Shaping a nanobody against a PTS EIIB domain

A surface rich in alanine gives a binder little to grip. Methyl groups form no hydrogen bonds and bury little area, so a partner must fit them closely while accommodating the polar groups nearby. This is the problem posed by one face of a PTS EIIB type-2 domain-containing protein from Lacticaseibacillus, where an alanine-rich helix lies beside a strand and ends in an acidic tail.

Target sequence: MQILTVCGAGVGTSLMEKMFAEQILSAAGINATVDNADITSATPDDYDIVLTTSTFADMLPASSATIIVQDNIMDRNALQTKLLAAVATVED

Starting nanobody: QVQLQESGGGLVQPGGSLRLSCAASGRGSSAPVNSWFRQAPGKEREFVATATWDERRVFYADSVQGRFTVSRDNAKNTVYLQMNSLKPEDTAVYYCAIVNPPEKGNLTIYWGQGTQVTVSS

The two are predicted to dock like this:
């Protein structure tokens, strides 16, 4: 399972999102790879799940990836709920 | 639009069992994902379990693995959390949540109001 976190150019919030996603997946015993990118280099078609904010979600190229929109990255419970739901719906 | 009603909480002795229910009503996307969270006094809300509507994919927190089981009654549109071998540290308000899988990638979370579980001798 491949997950991408996306933020704006020159902003490091996708690294924080990646760290939170990795912690959530590890605590749930889920084996997944999490990458980070800025919006200018994001390739959502290479991933099963993309985590970003509302600002950048509209800028992403069209893809089959499941998009998680989380504007408050510090709301870990909401992120965990959405991330675990997305993982559960991704087909093998 | 989606309304959740939790029930089944109460006082139980250590080693006992309870079954929580989460009845969903209103329109949602097909194949919702149900989650259970809990919050003990003075602590942050923590994950308990998440399951797809067909129960083919189920995730449990390590602290409840093997003791708690999620199940579903499709006729009642109700999800259950069976809690066995309860311990005092399981004392918390338990919240049901549902997440509608996105038709276009944006997940929506609906939360219940919570039901109290107290494990005490």
């Amino acid at each position: 399972m491949q997950i991408l976190t996306v933020c704006g150019a020159g902003v490091g919030t996708s690294l924080m999102e990646k760290m939170f996603a990795e912690q959530i997946l590890s605590a749930a015993g889920i084996n997944a790879t999490v990458d980070n990118a800025d919006i200018t280099s994001a390739t959502p078609d290479d991933y099963d799940i993309v985590l970003t904010t509302s600002t950048f979600a509209d800028m992403l190229p069209a893809s089959s990836a499941t998009i998680i929109v989380q504007d408050n990255i510090m709301d870990r419970n909401a992120l965990q709920t959405k991330l675990l739901a997305a993982v559960a719906t991704v087909e093998d | 639009q989606v309304q959740l009603q939790e029930s089944g909480g109460g006082l139980v002795q250590p080693g006992g069992s309870l079954r929580l229910s989460c009845a969903a009503s209103g329109r949602g996307s097909s194949a919702p994902v149900n989650s259970w969270f809990r919050q003990a006094p003075g602590k942050e809300r923590e994950f308990v379990a998440t399951a797809t509507w067909d129960e083919r994919r189920v995730f449990y927190a390590d602290s409840v693995q093997g003791r708690f089981t999620v199940s579903r009654d499709n006729a009642k549109n109700t999800v259950y959390l069976q809690m066995n071998s309860l311990k005092p540290e399981d004392t918390a308000v338990y919240y049901c949540a549902i997440v509608n899988p996105p038709e276009k990638g944006n997940l929506t979370i609906y939360w219940g109001q919570g039901t109290q579980v107290t494990v005490s001798s």

Structures and outcomes here all come from computation, and none has been measured in the laboratory. Numbering is sequential along each chain and follows no antibody scheme.

At the outset, the nanobody's framework residues Phe37, Arg45 and Phe47 meet the target helix at Asn77, Gln80, Thr81 and Leu84. Its binding loops, CDR1 to CDR3, cover more of that helix, with CDR2 reaching the tail. Each variant is made from the current lead, initially this design, and is compared with it.

The first variant, Thr52 to Ile with Gly105 to Val, is a poorer predicted binder. In the lead, Thr52 of CDR2 rests on the target's Ala88, and Gly105 of CDR3 grazes its Ile67. Both substitutions add bulk, and valine also restricts a backbone that glycine leaves flexible. Either could spoil the fit, but the variant has no reliable pose in which to check.

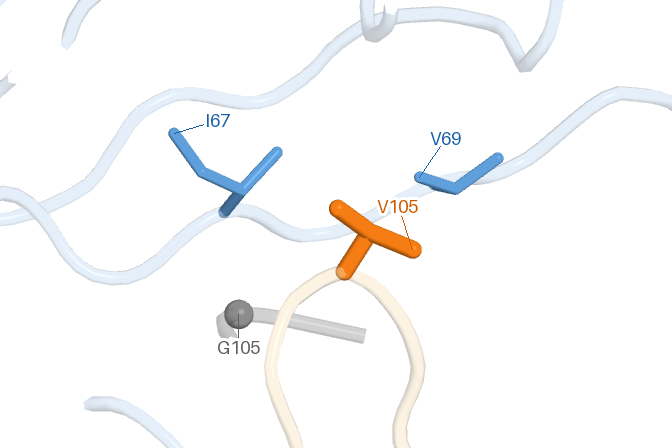
Gly105 to Val near the target's Ile67 and Val69, with the old side chain gray, the new one orange and target residues blue. Only one of the repeated predictions is pictured each time, with dashes for its possible hydrogen bonds; the text follows the consensus of the predictions, so the two can differ.

With Thr50 to Ile, Val99 to Glu and Leu107 to Met, predicted affinity is lower. Thr50 of CDR2 originally brushes the target's Leu84, while Val99 and Leu107 of CDR3 lie against its Ala85 and Lys82. The new arrangement is uncertain, though a carboxylate facing an alanine methyl could lose water without gaining a partner.

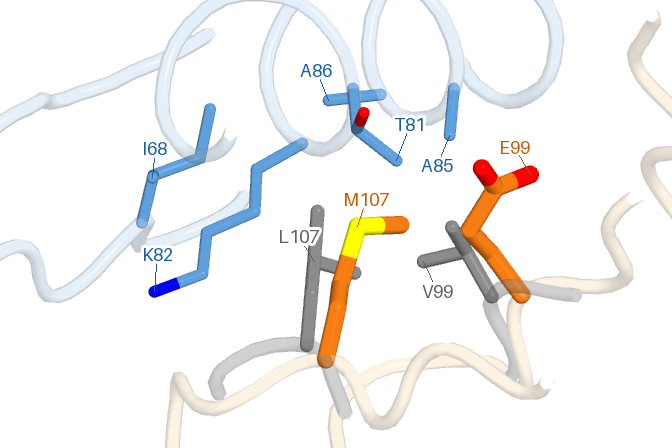
Leu107 to Met and Val99 to Glu, with the target's Thr81, Lys82 and Ala85.

Thr50 to Leu together with Val99 to Trp underperforms in silico. Larger hydrophobic groups might cover more of the target's Leu84 and Ala85, but only if there is room. No dependable pose emerges, so crowding by the tryptophan remains a guess.

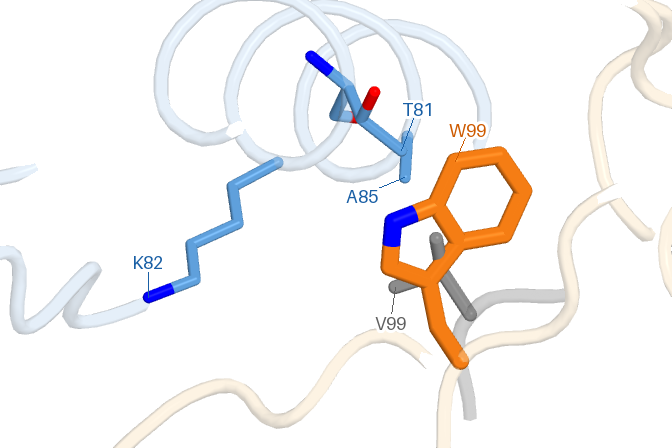
Val99 to Trp laid onto the earlier pose, beside the target's Thr81, Lys82 and Ala85.

Glu55 to Gly with Val99 to Thr leaves predicted affinity about the same, and the lead stays. Position 55 in CDR2 has no steady contact either way. Threonine has nearly the shape of valine and keeps its contact with the target's Ala85, suggesting that a small polar group is tolerable here. Added packing of Thr50 and Arg57 on the target's Leu84 and Glu91 brings no clear benefit.

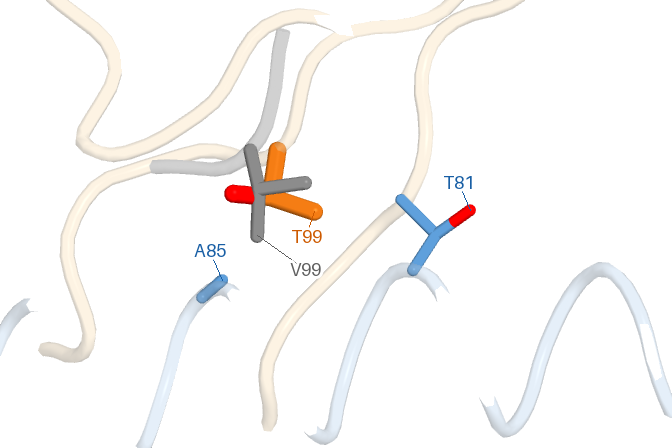
Val99 to Thr beside the target's Thr81 and Ala85.

Phe59 to Tyr combined with Val99 to Phe comes out behind in the prediction. Phe59 of CDR2 normally sits on a nonpolar patch formed by the target's Ile30, Val87 and Ala88. Tyrosine brings a hydroxyl to that patch, and position 99 again receives a large ring. Neither can be singled out, and the binding geometry is unresolved.

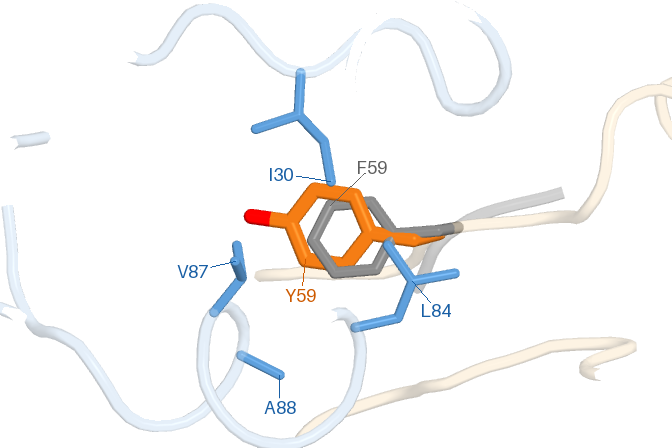
Phe59 to Tyr among the target's Ile30, Leu84, Val87 and Ala88.

A variant carrying Val99 to Glu and Leu107 to Asp is expected to be a weaker binder. Two hydrophobic side chains that touched the target's Ala85 and Lys82 become acids. The nearby lysine might seem a natural partner, but a salt bridge needs suitable geometry to repay the cost of shedding water, and there is no trustworthy pose to show one.

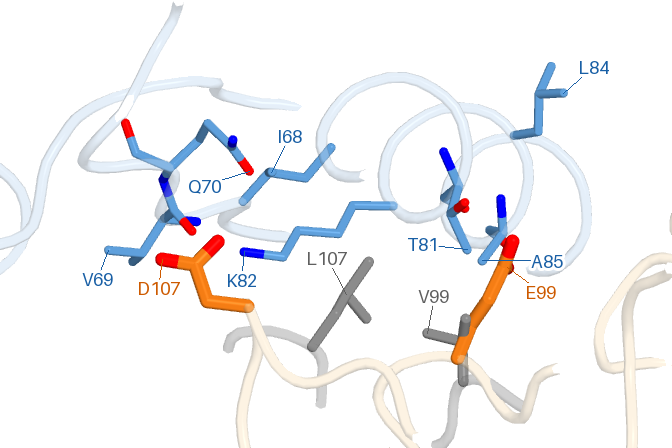
Val99 to Glu and Leu107 to Asp laid onto the earlier pose, near the target's Thr81, Lys82 and Ala85.

Predicted affinity is also lower for Arg57 to Val, Val99 to Thr and Leu107 to Glu. In the lead, Arg57 of CDR2 lies on the target's Ala88, hydrogen bonds to the backbone of Val90 and forms a salt bridge with Asp92. Valine can make neither polar interaction, which may matter while this arginine is the main link to the tail. The pose is too uncertain to apportion the loss.

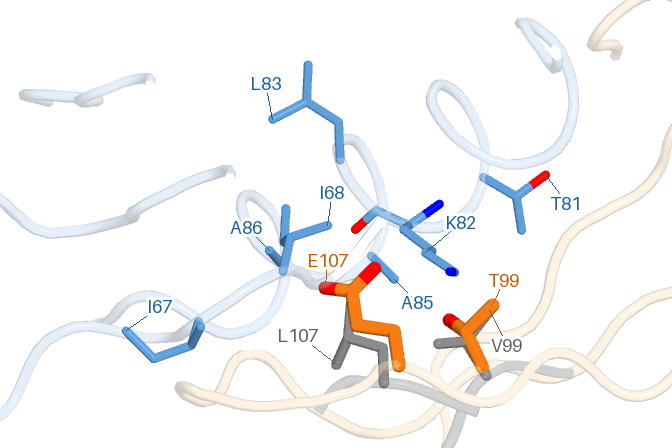
Leu107 to Glu and Val99 to Thr laid onto the earlier pose, near the target's Ile68, Lys82 and Ala85.

Ser35 to Lys with Ile109 to Leu gives a poorer predicted binder. Ser35 of CDR1 only skims the target's Thr81, whereas Ile109 of CDR3 nestles against Ala78, Thr81 and Lys82. A long, charged lysine may be hard to accommodate, and leucine branches differently from isoleucine. Both explanations are tentative, since the complex cannot be modelled with confidence.

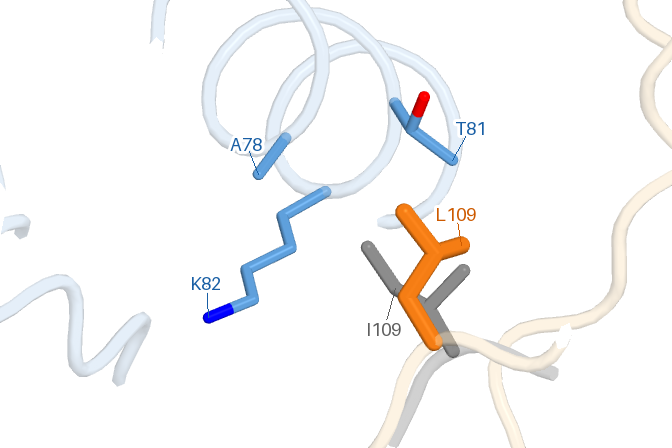
Ile109 to Leu laid onto the earlier pose, with the target's Ala78, Thr81 and Lys82.

Thr52 to Ser with Asp54 to Ser comes out ahead in the prediction and becomes the current lead. Ser52 keeps the contact with the target's Ala88 and adds packing and a hydrogen bond to Asp92. Ser54 also hydrogen bonds to Asp92, where the old aspartate had no steady contact. The pair probably helps by offering the carboxylate two small donors while removing a like charge. The nanobody's Phe37, Arg45 and Thr50 gain packing along the helix, and its Arg57 now forms a salt bridge with the target's Glu91.

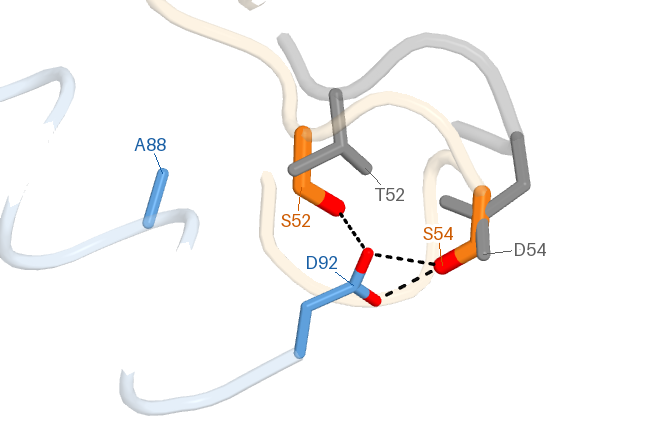
Thr52 to Ser and Asp54 to Ser, with the target's Ala88 and Asp92.

Ser52 to Gly, Arg57 to Asn and Leu107 to Met together make a much poorer predicted binder, with no credible pose. Glycine removes a hydroxyl that bonded to the target's Asp92, asparagine cannot keep the salt bridge to Glu91, and methionine alters the side chain facing Lys82. Weakening two links to the tail at once is a plausible cause.

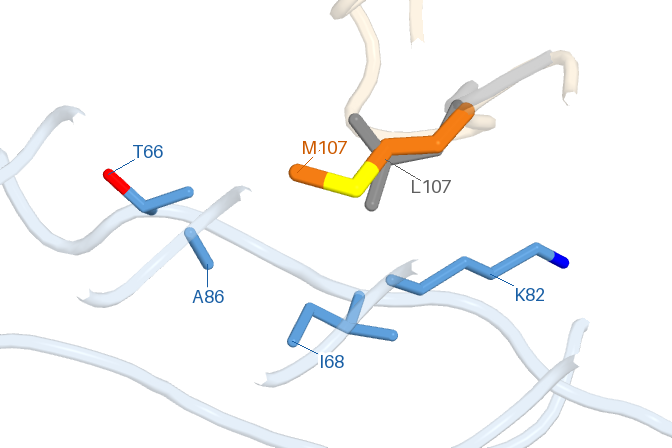
Leu107 to Met near the target's Thr66, Ile68, Lys82 and Ala86.

For Ser52 to Phe, Phe59 to Asn and Asn106 to Ser, predicted affinity is far lower. A bulky ring replaces a donor to the target's Asp92, and a small polar amide replaces the ring covering Ile30, Val87 and Ala88. Asn106 of CDR3 had only a glancing contact with the target's Ile67. The new contacts cannot be established, but both CDR2 substitutions appear mismatched to their surroundings.

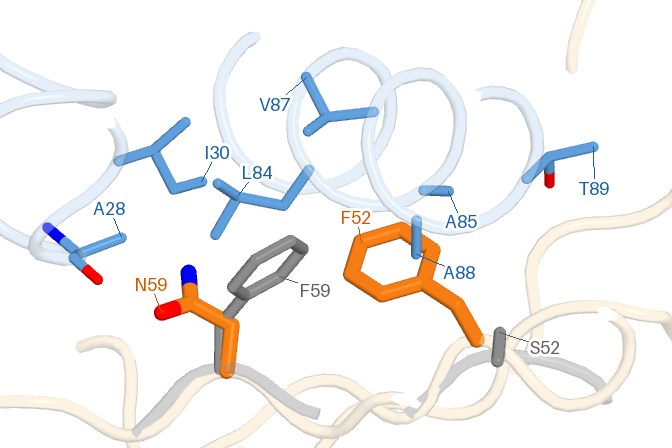
Phe59 to Asn and Ser52 to Phe laid onto the earlier pose, near the target's Ile30, Val87 and Ala88.

Arg57 to Leu with Pro102 to Val performs about as well as the lead in silico and is not kept. Leu57 gives up the salt bridge but lies against the target's Ala88 and Glu91. In CDR3, Val102 loses proline's contact with the target's Thr66, and some packing along the helix disappears too. Gains and losses may cancel, but the charge at position 57 seems dispensable in this setting.

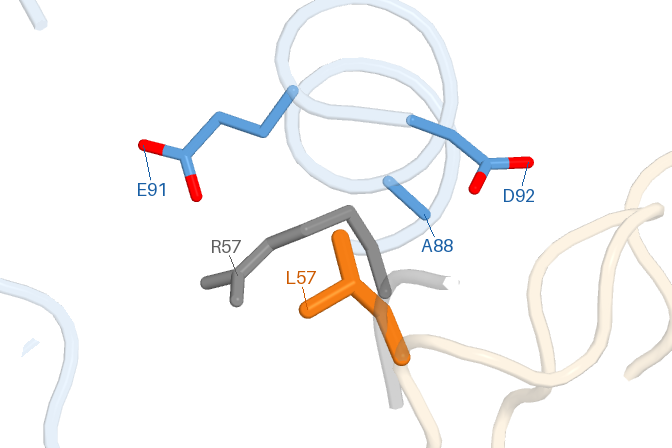
Arg57 to Leu beside the target's Ala88, Glu91 and Asp92.

Pro32 to Tyr with Arg57 to Val is expected to be a stronger binder and takes over as the lead. Val57 trades the salt bridge for packing against the target's Ala88, Glu91 and Asp92, while Val99 loses a contact with Thr81. Position 32 in CDR1 has no steady contact before or after, though an indirect contribution is possible. Val57 appeared earlier in a weaker predicted binder. Perhaps the serines holding Asp92 now free it from polar duties, but the accompanying substitutions also differ.

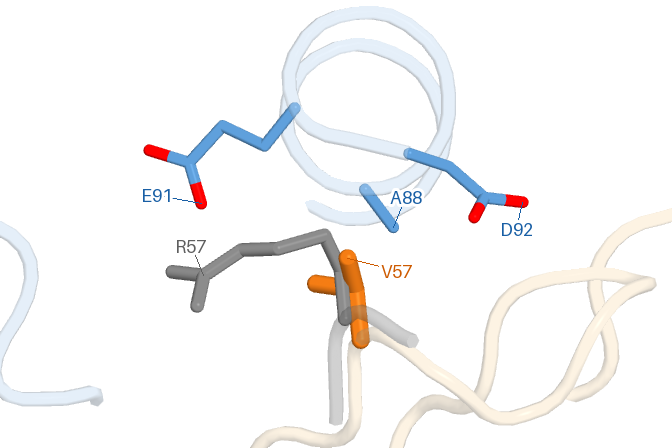
Arg57 to Val beside the target's Ala88, Glu91 and Asp92.

The combination of Ala31 to Arg, Trp53 to Ala and Leu107 to Glu outperforms the lead in silico and replaces it. Position 31 in CDR1 remains without a steady contact, and position 53 in CDR2 still only grazes the target's Asp92. Glu107 packs against Lys82 as leucine did; the charges are complementary, but no salt bridge appears. Elsewhere in CDR3, Val99 shifts from the target's Ala85 to Thr81, Pro102 gains contact with Ala85, and Glu103 forms a backbone hydrogen bond with Ile67. A better seated loop may explain the gain, which cannot be assigned to one substitution.

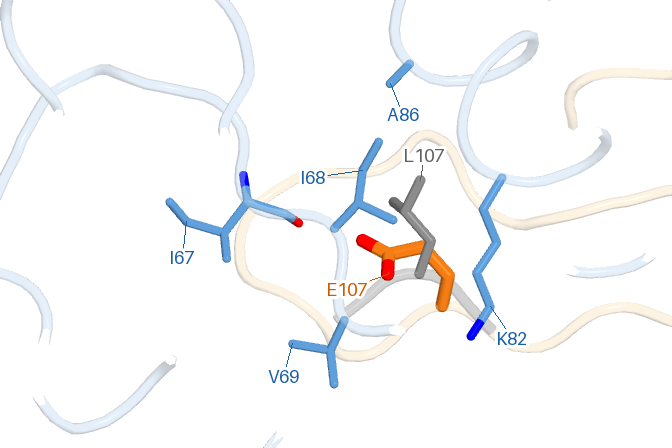
Leu107 to Glu near the target's Ile67, Ile68, Val69 and Lys82.

Ser54 to Asn, Phe59 to Met and Pro101 to His put the next variant far behind in the prediction. Asn54 still bonds to the target's Asp92, but Ser52 no longer does. Met59 keeps the nonpolar patch and also reaches the target's Leu84. In CDR3, His101 abandons proline's contact with the target's Thr89 and merely brushes Thr66 and Ile67. Phe47 and Pro102 also lose packing on the helix. New contacts elsewhere do not compensate, suggesting that their placement matters more than their number.

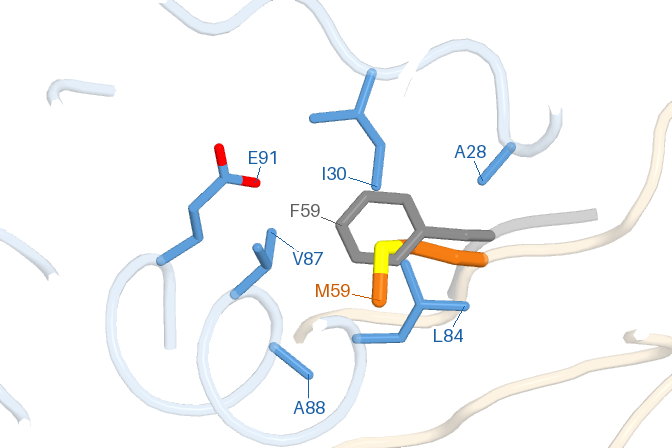
Phe59 to Met among the target's Ile30, Leu84, Val87 and Ala88.

Asn34 to Thr, Asn100 to Ile and Pro101 to Phe yield lower predicted affinity. Positions 34 and 100 have no steady target contact in either form. Phe101 leaves the target's Thr89 for Ala85 and Ala86, which Pro102 ceases to touch, and the backbone bond from Glu103 to the target's Ile67 disappears. Val99 and Asn106 pick up contacts, but the loop seems less well seated.

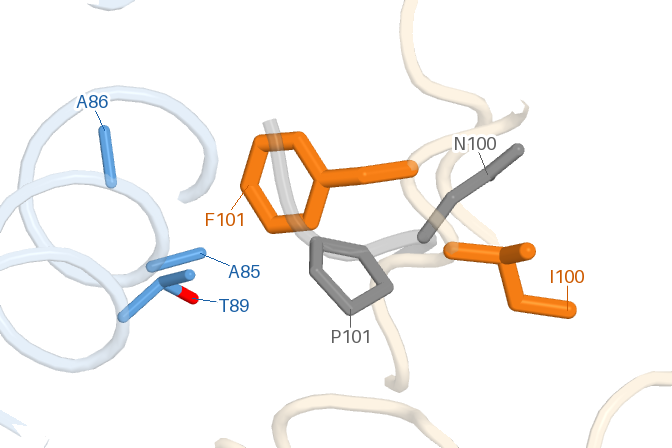
Pro101 to Phe and Asn100 to Ile, with the target's Ala85, Ala86 and Thr89.

Val33 to Ala with Pro101 to Phe likewise underperforms in silico. Ala33 in CDR1 retains the contact with the target's Ala85, while Phe101 lies on Thr66, Ala85 and Ala86. Despite gains by Ser54 and Val99, the Pro102 packing and the Glu103 backbone bond are lost again. The recurrence suggests that the rigid proline at 101 helps organize CDR3.

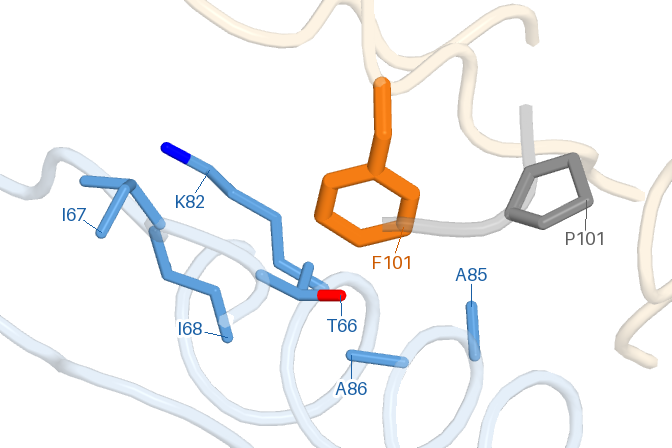
Pro101 to Phe, with the old binder laid onto the new pose, near the target's Thr66, Ala85 and Ala86.

Asn100 to Ile with Ile109 to Leu is expected to be a weaker binder. Position 100 still has no steady contact, and Leu109 keeps the target's Ala78 and Thr81 but loses Lys82. The same Pro102 and Glu103 interactions vanish even with Pro101 intact, so the loop appears sensitive to substitutions at several positions.

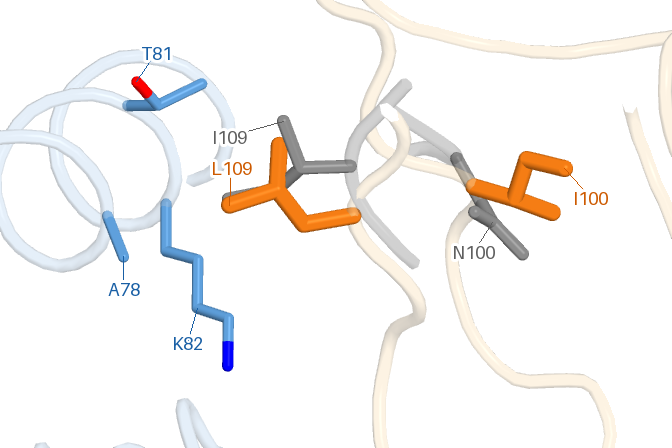
Ile109 to Leu and Asn100 to Ile, with the target's Ala78, Thr81 and Lys82.

The best design overall carries Ala31 to Arg, Pro32 to Tyr, Thr52 to Ser, Trp53 to Ala, Asp54 to Ser, Arg57 to Val and Leu107 to Glu. Its predicted affinity is far higher than that of the start, and its interface is modelled with confidence.

Final nanobody: QVQLQESGGGLVQPGGSLRLSCAASGRGSSRYVNSWFRQAPGKEREFVATASASERVVFYADSVQGRFTVSRDNAKNTVYLQMNSLKPEDTAVYYCAIVNPPEKGNETIYWGQGTQVTVSS

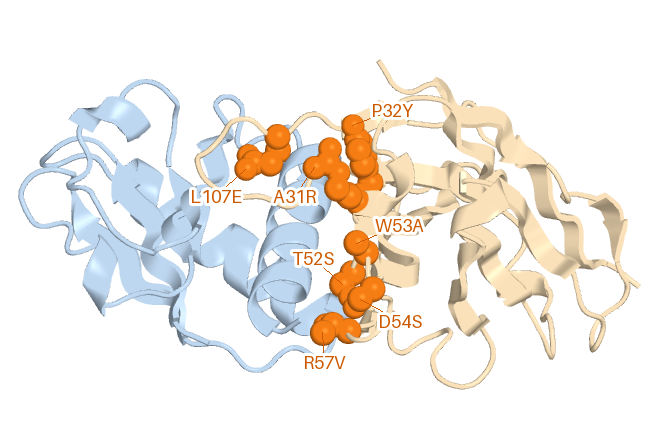
The final complex, with the target pale blue, the binder pale orange and side chains that differ from the start as orange spheres.

Along this target's helix, the predictions favor close, largely nonpolar packing. The nanobody's Phe37 and Phe47 cover the stretch from Gln80 to Leu84, its Phe59 covers Ile30, Val87 and Ala88, and its Ile109 fits Ala78, Thr81 and Lys82. At the acidic tail, they favor small hydrogen bond donors at binder positions 52 and 54, joined by a salt bridge from Arg56 to the target's Asp92. With these in place, a compact hydrophobic residue suits position 57.

In CDR3, the predictions favor a small branched residue at 99 and prolines at 101 and 102, with glutamate accepted at 107 beside the target's Lys82. In this arrangement, Glu103 and Gly105 make backbone hydrogen bonds with the target's Ile67, and Lys104 bonds to the backbone of Ser63 and Ala65. The things to avoid, judging mostly from combined substitutions, are bulk at 52, large or charged side chains at 99, polar groups at 59, and changes that pull CDR3 away from the target's strand.